# Binder variants against a cyanovirin-N domain protein from Apiospora

The residue that stood out most at this site was a tryptophan in a target loop, a broad aromatic surface for a binder to pack against. The target was a cyanovirin-N domain-containing protein from Apiospora, and the binder was a small helical minibinder of 81 residues. Every structure and every effect on binding described here was computed; none was measured.

Target sequence: MMMFTYILALLVGFTFADGSLMDTCSGWSLWHPQDQVWYLQGHCKDNGGNSICSRASLDACFAVDDNGALQPQQWGQGLVKCKDCSVDLFELTCDCKDKNGNYVTTSRGLDDAITNHNGYLSCYGLDGVNCPE

Starting binder sequence: MSEELSLEEYFQMADELQQQVYFEIFQAIQGDDGDEELIAELTSKMAQLQEAKRKYRQVKEEGLDDEEEEEVLEEFEEVLQ

Predicted complex (target, then binder):
């Protein structure tokens, strides 16, 4: 009992590094400058409270499993199997191919893989790029 | 000409290179045999880009001295070669 309390208290100090996606980010849009590369654009607050526009690669953050479901996975390349993607609030929805080639509608919370890293959308340590001018 | 690029210009070039390296990682993973040596090389380059970009953001936010700025410039020059 006491040992778990001490361990939890020591780990709590880490929570300041990343902000909650839902509390610190807004303005979602999807961008695909090349047909097979999907970026999520959003505006997130950095540690100083400034809003930063960034783009994270969704194919670095999610895979599509054999059932056509989006899954968090580093370098998952999931969205290459998908079409008609959209973001509403904090949820990514796409029509993705299962192992038989059939499209299945699948949804995933963005925060299952994506965080706000000091103003930049990030997954698995890969920070996004700044939005183009 | 490019020898006198500003730190901000280097950062913009790093963002462009990151998108290119990301695409190359994609192609390498999808290729036959999943070229493990190339993938490791590209992901190491991506990690170097992320480190350089993180240091640039620190310098910009904190206003670090000339020596710290020079270190960031050197890291950008190395990764962008």
């Amino acid at each position: 009992m006491m040992m778990f309390t001490y361990i939890l208290a020591l780990l709590v100090g880490f929570t300041f590094a990343d902000g909650s996606l839902m509390d610190t980010c807004s303005g979602w849009s999807l961008w695909h400058p090349q047909d097979q590369v999907w970026y999520l654009q959003g505006h997130c607050k950095d540690n100083g409270g400034n809003s930063i526009c960034s783009r994270a690669s969704l194919d670095a953050c999610f895979a599509v499993d054999d059932n056509g479901a989006l899954q968090p996975q580093q370098w998952g390349q999931g969205l290459v199997k998908c079409k008609d993607c959209s973001v509403d609030l904090f949820e990514l929805t796409c029509d993705c191919k299962d192992k038989n080639g059939n499209y299945v509608t699948t949804s995933r919370g963005l925060d299952d893989a994506i965080t706000n890293h000091n103003g930049y959308l990030s997954c698995y340590g890969l920070d996004g790029v700044n939005c183009p001018e | 000409m490019s020898e006198e690029l500003s730190l901000e210009e280097y950062f913009q070039m790093a963002d462009e290179l990151q998108q290119q390296v990301y695409f190359e990682i994609f192609q390498a993973i999808q290729g036959d045999d999943g070229d493990e040596e190339l993938i490791a090389e590209l992901t190491s380059k991506m990690a170097q880009l992320q480190e350089a970009k993180r240091k640039y953001r620190q310098v910009k936010e904190e206003g670090l001295d000339d020596e710290e700025e020079e270190e960031v410039l050197e890291e950008f020059e190395e990764v962008l070669q």

The tryptophan is the target's Trp75. Around it lay Val37, Ser57, Ala60 and Gln77, and beyond them a loop running from Gly125 to Asn130. The starting binder met this surface with two helices. On helix 1, Tyr22, Ile25, Phe26 and Ile29 covered the Trp75 side, while Asp15, Gln18 and Gln19 faced the loop. On helix 2, Thr43 packed on Trp75, Met46 and Gln50 reached Leu126, Lys53 hydrogen-bonded to the backbone of Gly128, and Arg57 formed a salt bridge with Asp127.

## Asp15Gln

In this binder, Asp15Gln was predicted to boost binding, and it became the current lead. Asp15, on helix 1, had packed on the target's Val129 and hydrogen-bonded to the backbone of Asn130. Gln15 kept both contacts, packed on Asn130 as well and added a hydrogen bond to that residue's side chain. Glutamine is longer than aspartate and uncharged, which probably helped it make fuller use of the polar Asn130.

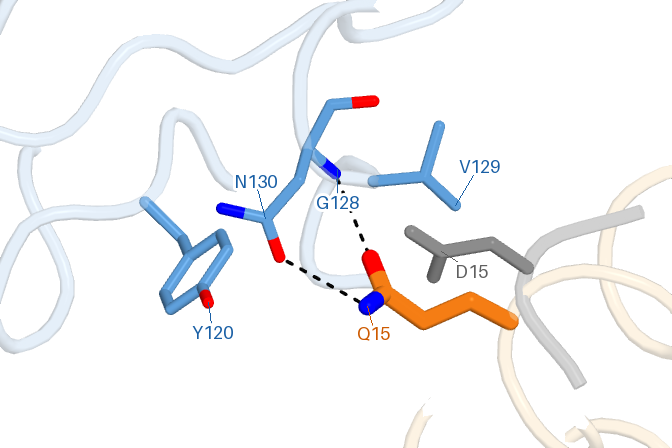
The close-up shows Asp15Gln, with the old side chain in gray, the new one in orange and the target's Tyr120, Gly128, Val129 and Asn130 in blue. Each close-up shows one of several predicted models, with close polar atoms joined by dashes; the description keeps to bonds found in a majority of the models.

## Ser44Asp

Now, when it came to Ser44Asp, binding to the target was predicted to stay where it was, so the current lead was kept. This helix 2 position had no steady contact with the target before or after the mutation. Elsewhere, the binder's Tyr22 gave up its hydrogen bond to the target's Ser57 and packed on Ala60 instead. With no partner within reach, the new negative charge probably had little to act on.

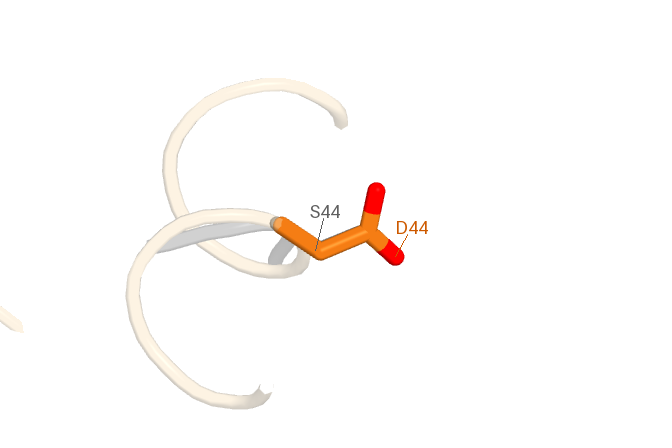
The close-up shows Ser44Asp, with no target residue near enough to be drawn.

## Ile25Met

Variant Ile25Met -> predicted affinity loss. The current lead stayed in place. Ile25 sat on helix 1 and packed on the target's Trp75, and Met25 did the same. The binder's Arg57 even picked up packing on the target's Asn118. The contacts therefore do not explain the loss.

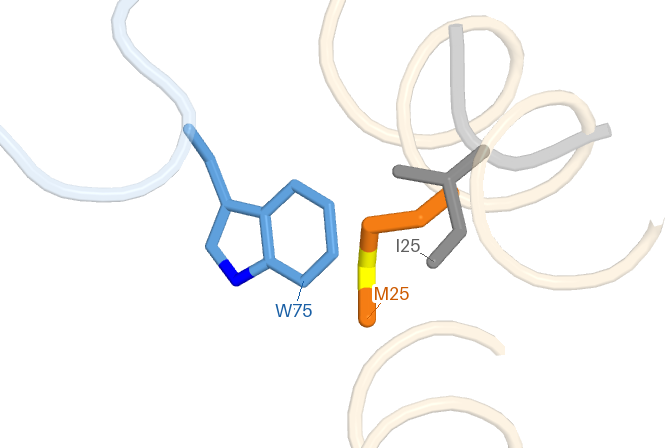
The close-up shows Ile25Met beside the target's Trp75.

## Gln30Met

In this binder, Gln30Met was not predicted to alter binding, and the current lead did not change. Gln30, towards the end of helix 1, had made only marginal contact with the target's Gln77 and Val80. Met30 packed more firmly on Val80, as a nonpolar side chain might, but the binder's Tyr22 lost its hydrogen bond to Ser57. These two changes may have offset each other.

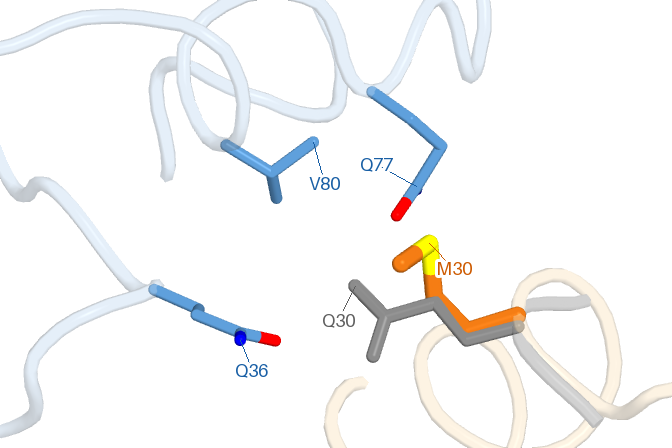
The close-up shows Gln30Met with the target's Gln36, Gln77 and Val80.

## Gln18Leu

Now, when it came to Gln18Leu, binding to the target was predicted to get much worse, and the current lead was retained. On helix 1, Gln18 had packed on the target's Leu126 and Val129 while its side chain hydrogen-bonded to the backbone of Asp127. The model of the variant did not settle on a reliable placement, so its new contacts cannot be read. Leucine's side chain cannot form hydrogen bonds, and losing that link to the loop is a likely reason.

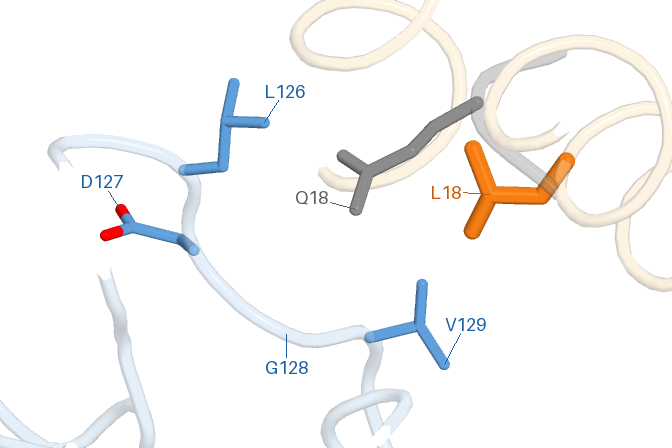
The close-up shows Gln18Leu with the target's Leu126, Asp127, Gly128 and Val129.

## Phe26Lys with Gln50Gly

Variant Phe26Lys plus Gln50Gly -> large predicted affinity loss. Neither mutation was carried forward. Phe26, on helix 1, had packed on the target's Val37, Asp59 and Gln77. Gln50, on helix 2, had packed on Leu126 and hydrogen-bonded to the backbone of Asp127. The pair replaced an aromatic with a charged chain and removed a polar side chain altogether, either of which could have hurt. The prediction gave no dependable pose, and the two effects cannot be separated.

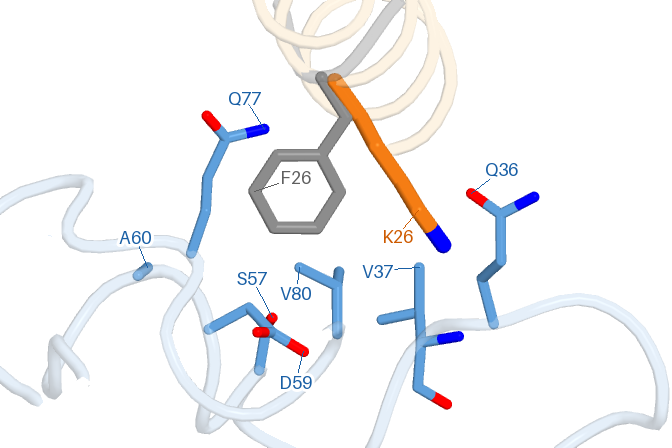
The close-up shows Phe26Lys, laid onto the earlier design's pose, with the target's Gln36, Val37, Ser57, Asp59, Ala60, Gln77 and Val80.

## Phe11Leu

In this binder, Phe11Leu was predicted to reduce binding severely, and the current lead stood. Phe11, near the start of helix 1, had only grazed the target's Tyr120 and Asn130. The variant's placement was too uncertain to interpret. Such slight contacts do not account for so large a drop, even though leucine is also nonpolar.

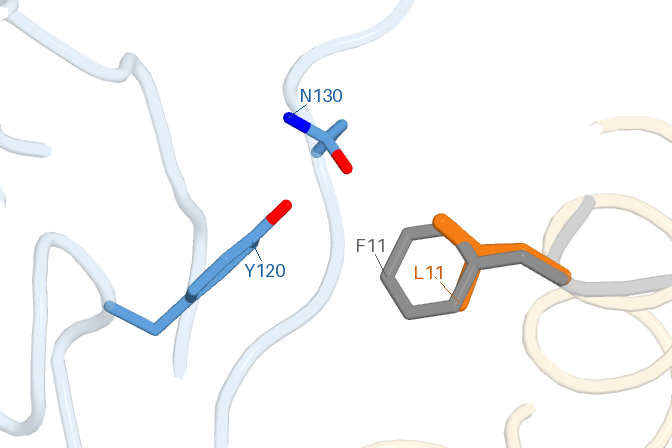
The close-up shows Phe11Leu, laid onto the earlier design's pose, with the target's Tyr120 and Asn130.

## Phe26Ile with Gln50Phe

Now, when it came to Phe26Ile together with Gln50Phe, binding to the target was predicted to get far worse, leaving the current lead as it was. Phe26 again started from packing on the target's Val37, Asp59 and Gln77, and Gln50 from its contacts with Leu126 and the Asp127 backbone. This time both new side chains were nonpolar. Phenylalanine at position 50 could not have replaced the hydrogen bond, which may have contributed, but the pair was tested only together and its pose was unreliable.

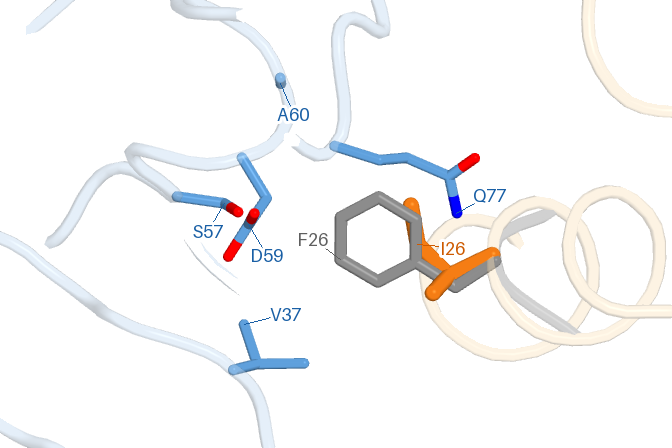
The close-up shows Phe26Ile, laid onto the earlier design's pose, with the target's Val37, Ser57, Asp59, Ala60 and Gln77.

## Gln15Met

Variant Gln15Met -> large predicted affinity loss. The current lead kept Gln15, which packed on the target's Val129 and Asn130 and hydrogen-bonded to both the backbone and the side chain of Asn130. No trustworthy pose emerged for the methionine variant. Methionine is of similar length but nonpolar, so the loss probably reflects missing hydrogen bonds.

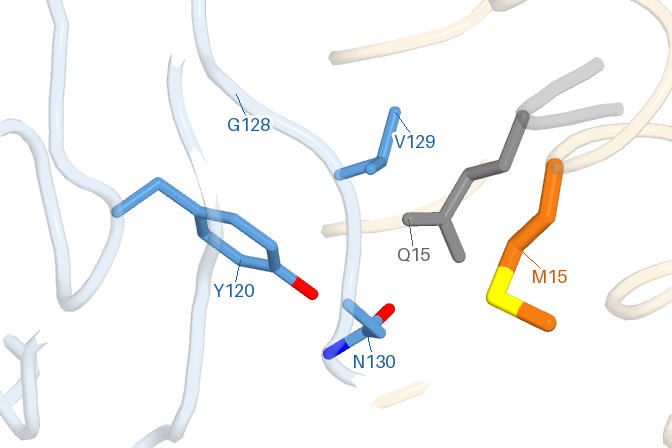
The close-up shows Gln15Met with the target's Tyr120, Gly128, Val129 and Asn130.

## Phe11Thr with Gln30Phe

In this binder, Phe11Thr combined with Gln30Phe was predicted to reduce binding sharply, and neither mutation was kept. Both helix 1 positions had started with only light contact: Phe11 with the target's Tyr120 and Asn130, Gln30 with Gln77 and Val80. The model left the variant's position unresolved. The old contacts do not explain the size of the loss, nor does the pair show which mutation caused it.

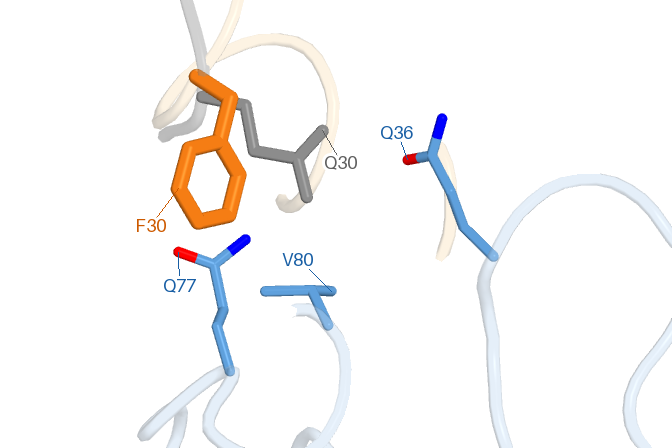
The close-up shows Gln30Phe, laid onto the earlier design's pose, with the target's Gln36, Gln77 and Val80.

## Phe11Gly

Now, when it came to Phe11Gly, binding to the target was predicted to get much worse, and the current lead remained. Gly11 had no steady contact with the target, and the whole binder shifted. Gln15 lost its hydrogen bond to the Asn130 side chain, Met46 its packing on Leu126, and Gln50 its hydrogen bond to the Asp127 backbone. Glycine has no side chain and tends to loosen helices, which may have upset the binder's placement.

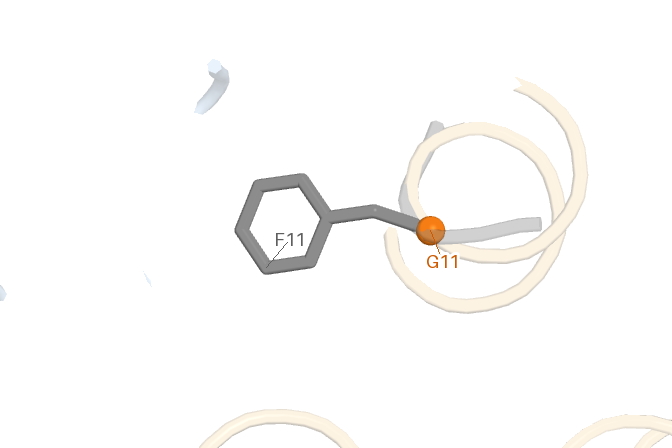
The close-up shows Phe11Gly, with the old binder laid onto the new pose and no target residue near enough to be drawn.

## Lys53Tyr

Variant Lys53Tyr -> large predicted affinity loss. The current lead kept Lys53, whose side chain reached from helix 2 to hydrogen-bond with the backbone of the target's Gly128. The variant had no well-defined pose. Tyrosine is bulky, aromatic and uncharged, and may have been a poor substitute for a slender, positively charged chain at this loop.

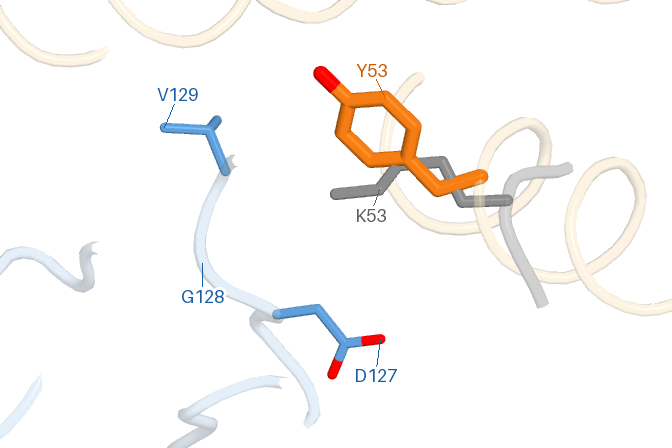
The close-up shows Lys53Tyr with the target's Asp127, Gly128 and Val129.

## Gln50Tyr

In this binder, Gln50Tyr was predicted to reduce binding severely, so the current lead went unchanged. Here position 50 was altered alone. Gln50 had packed on the target's Leu126 and hydrogen-bonded to the backbone of Asp127, whereas the tyrosine variant could not be placed with confidence. The large ring may have been too bulky for this spot against the loop.

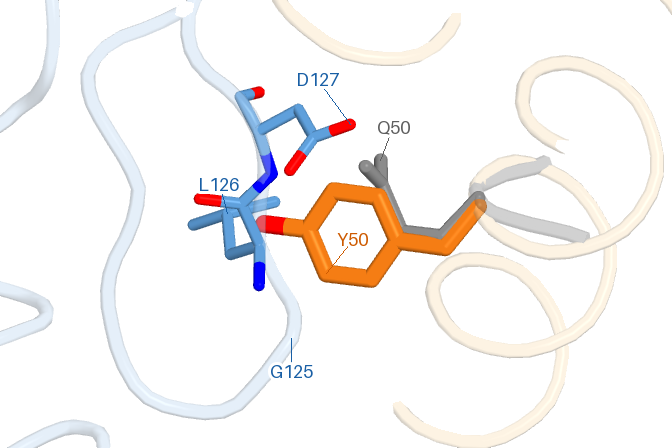
The close-up shows Gln50Tyr, laid onto the earlier design's pose, with the target's Gly125, Leu126 and Asp127.

## Tyr22Gln with Glu69Leu

Now, when it came to Tyr22Gln together with Glu69Leu, binding to the target was predicted to get better, and the pair became the current lead. Tyr22, on helix 1, had packed on the target's Val37, Ser57 and Trp75 and hydrogen-bonded to Ser57. Gln22 held on to Trp75 and hydrogen-bonded to Tyr39, while the neighboring Phe26 gained packing on Ala60. Position 69, on helix 3, had no steady target contact with either residue. The smaller glutamine may have given Phe26 more room, but the gain cannot be assigned to either mutation.

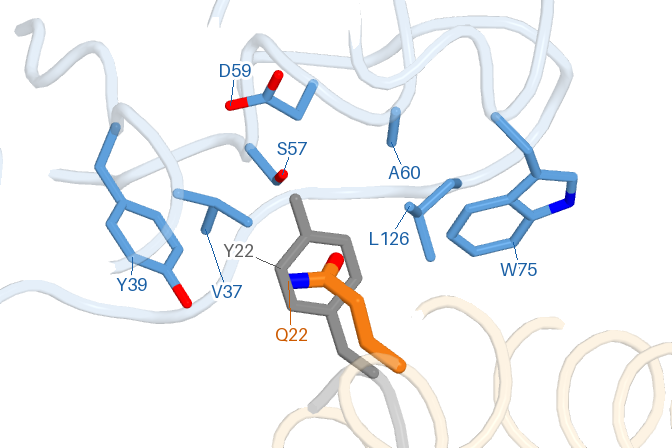
The close-up shows Tyr22Gln with the target's Val37, Tyr39, Ser57, Asp59, Ala60, Trp75 and Leu126.

## Gln50Asn

Variant Gln50Asn -> predicted affinity gain. It became the current lead. Asn50 still packed on the target's Leu126, and its side chain now hydrogen-bonded to the backbones of both Gly125 and Asp127. Nearby on helix 2, Thr43 gained a hydrogen bond to Trp75, and Arg54 packed on His117 and hydrogen-bonded to the Gly125 backbone. Gln18 lost its packing on Leu126. A shorter side chain that stayed polar seems to have suited this close approach to the loop.

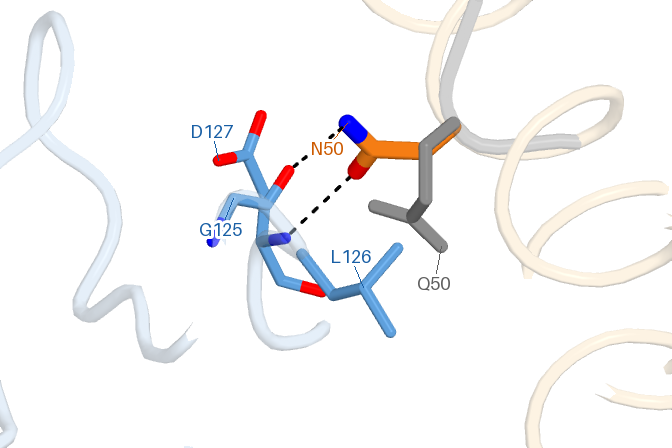
The close-up shows Gln50Asn with the target's Gly125, Leu126 and Asp127.

## Gln19Val

In this binder, Gln19Val was not predicted to alter binding, and the current lead was kept. Gln19, on helix 1, had packed on the target's Val129; Val19 made only faint contact with Val129 and Tyr39. The original packing was probably a minor part of the interface.

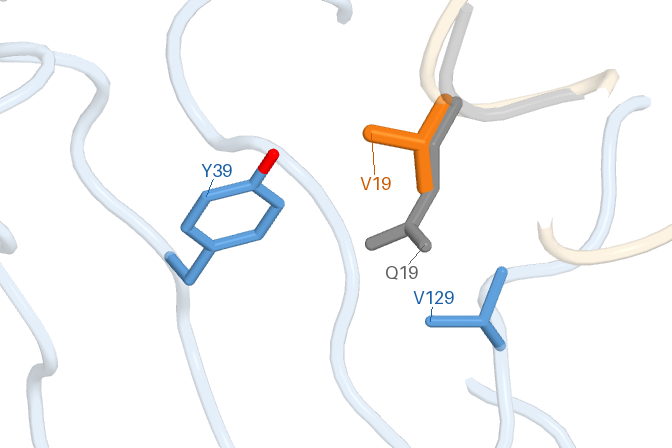
The close-up shows Gln19Val with the target's Tyr39 and Val129.

## Asn50Tyr

Now, when it came to Asn50Tyr, binding to the target was predicted to get far worse, and the current lead held. Tyr50 packed on the target's Trp75, Leu126 and Asp127, but the hydrogen bonds to the Gly125 and Asp127 backbones were gone and the binder shifted. Gln18 also lost its hydrogen bond to the Asp127 backbone, and Ile25 moved from Trp75 to Gln77. The added aromatic packing apparently did not make up for the lost polar contacts.

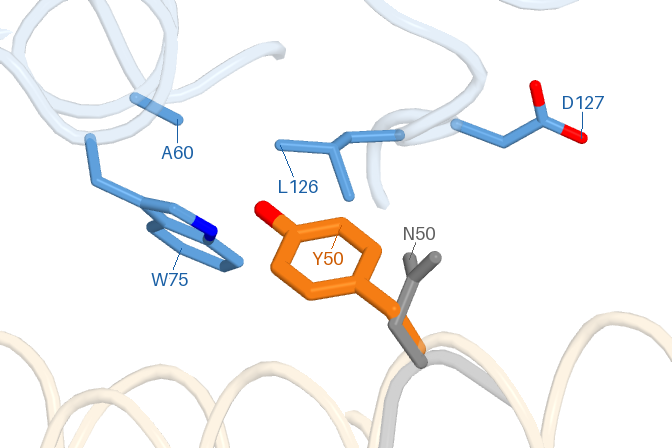
The close-up shows Asn50Tyr, with the old binder laid onto the new pose, and the target's Ala60, Trp75, Leu126 and Asp127.

## Final design

The best design overall was the lead carrying Asp15Gln, Tyr22Gln, Gln50Asn and Glu69Leu. It was predicted to bind far better than the starting binder, with a confidently modelled interface.

Final binder sequence: MSEELSLEEYFQMAQELQQQVQFEIFQAIQGDDGDEELIAELTSKMAQLNEAKRKYRQVKEEGLDDEELEEVLEEFEEVLQ

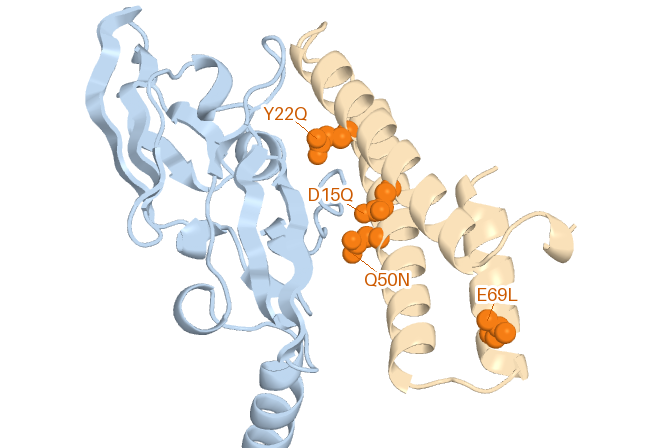
The whole final complex is shown with the target in pale blue, the binder in pale orange and the side chains that differ from the start as orange spheres.

## What this target wants from a binder

The predictions favored a binder that paired nonpolar packing around Trp75 with precise polar contacts along the loop from Gly125 to Asn130. In the final model, Ile25, Phe26, Ile29 and Met46 provided the packing. Isoleucine was preferred to methionine at position 25. Phe26 was changed only alongside position 50, so its own importance remains unproven.

Along the loop, the predictions favored uncharged polar side chains: glutamine at 15 and 18, and asparagine at 50. Nonpolar replacements at 15 and 18 were costly, as was tyrosine at 50 in both backgrounds. Lys53 was better left alone than changed to tyrosine. Arg54 and Arg57 also made polar contacts here, with Arg54 forming a salt bridge to Asp127, but neither was tested by mutation.

Phe11 deserved caution: every change there came with a large predicted loss, although one was paired and its few contacts explain little. Positions 19, 30 and 44 each tolerated a single substitution, so they offered more freedom. Glutamine at 22 was favored only in company with leucine at 69, and separating those two would be a useful next test.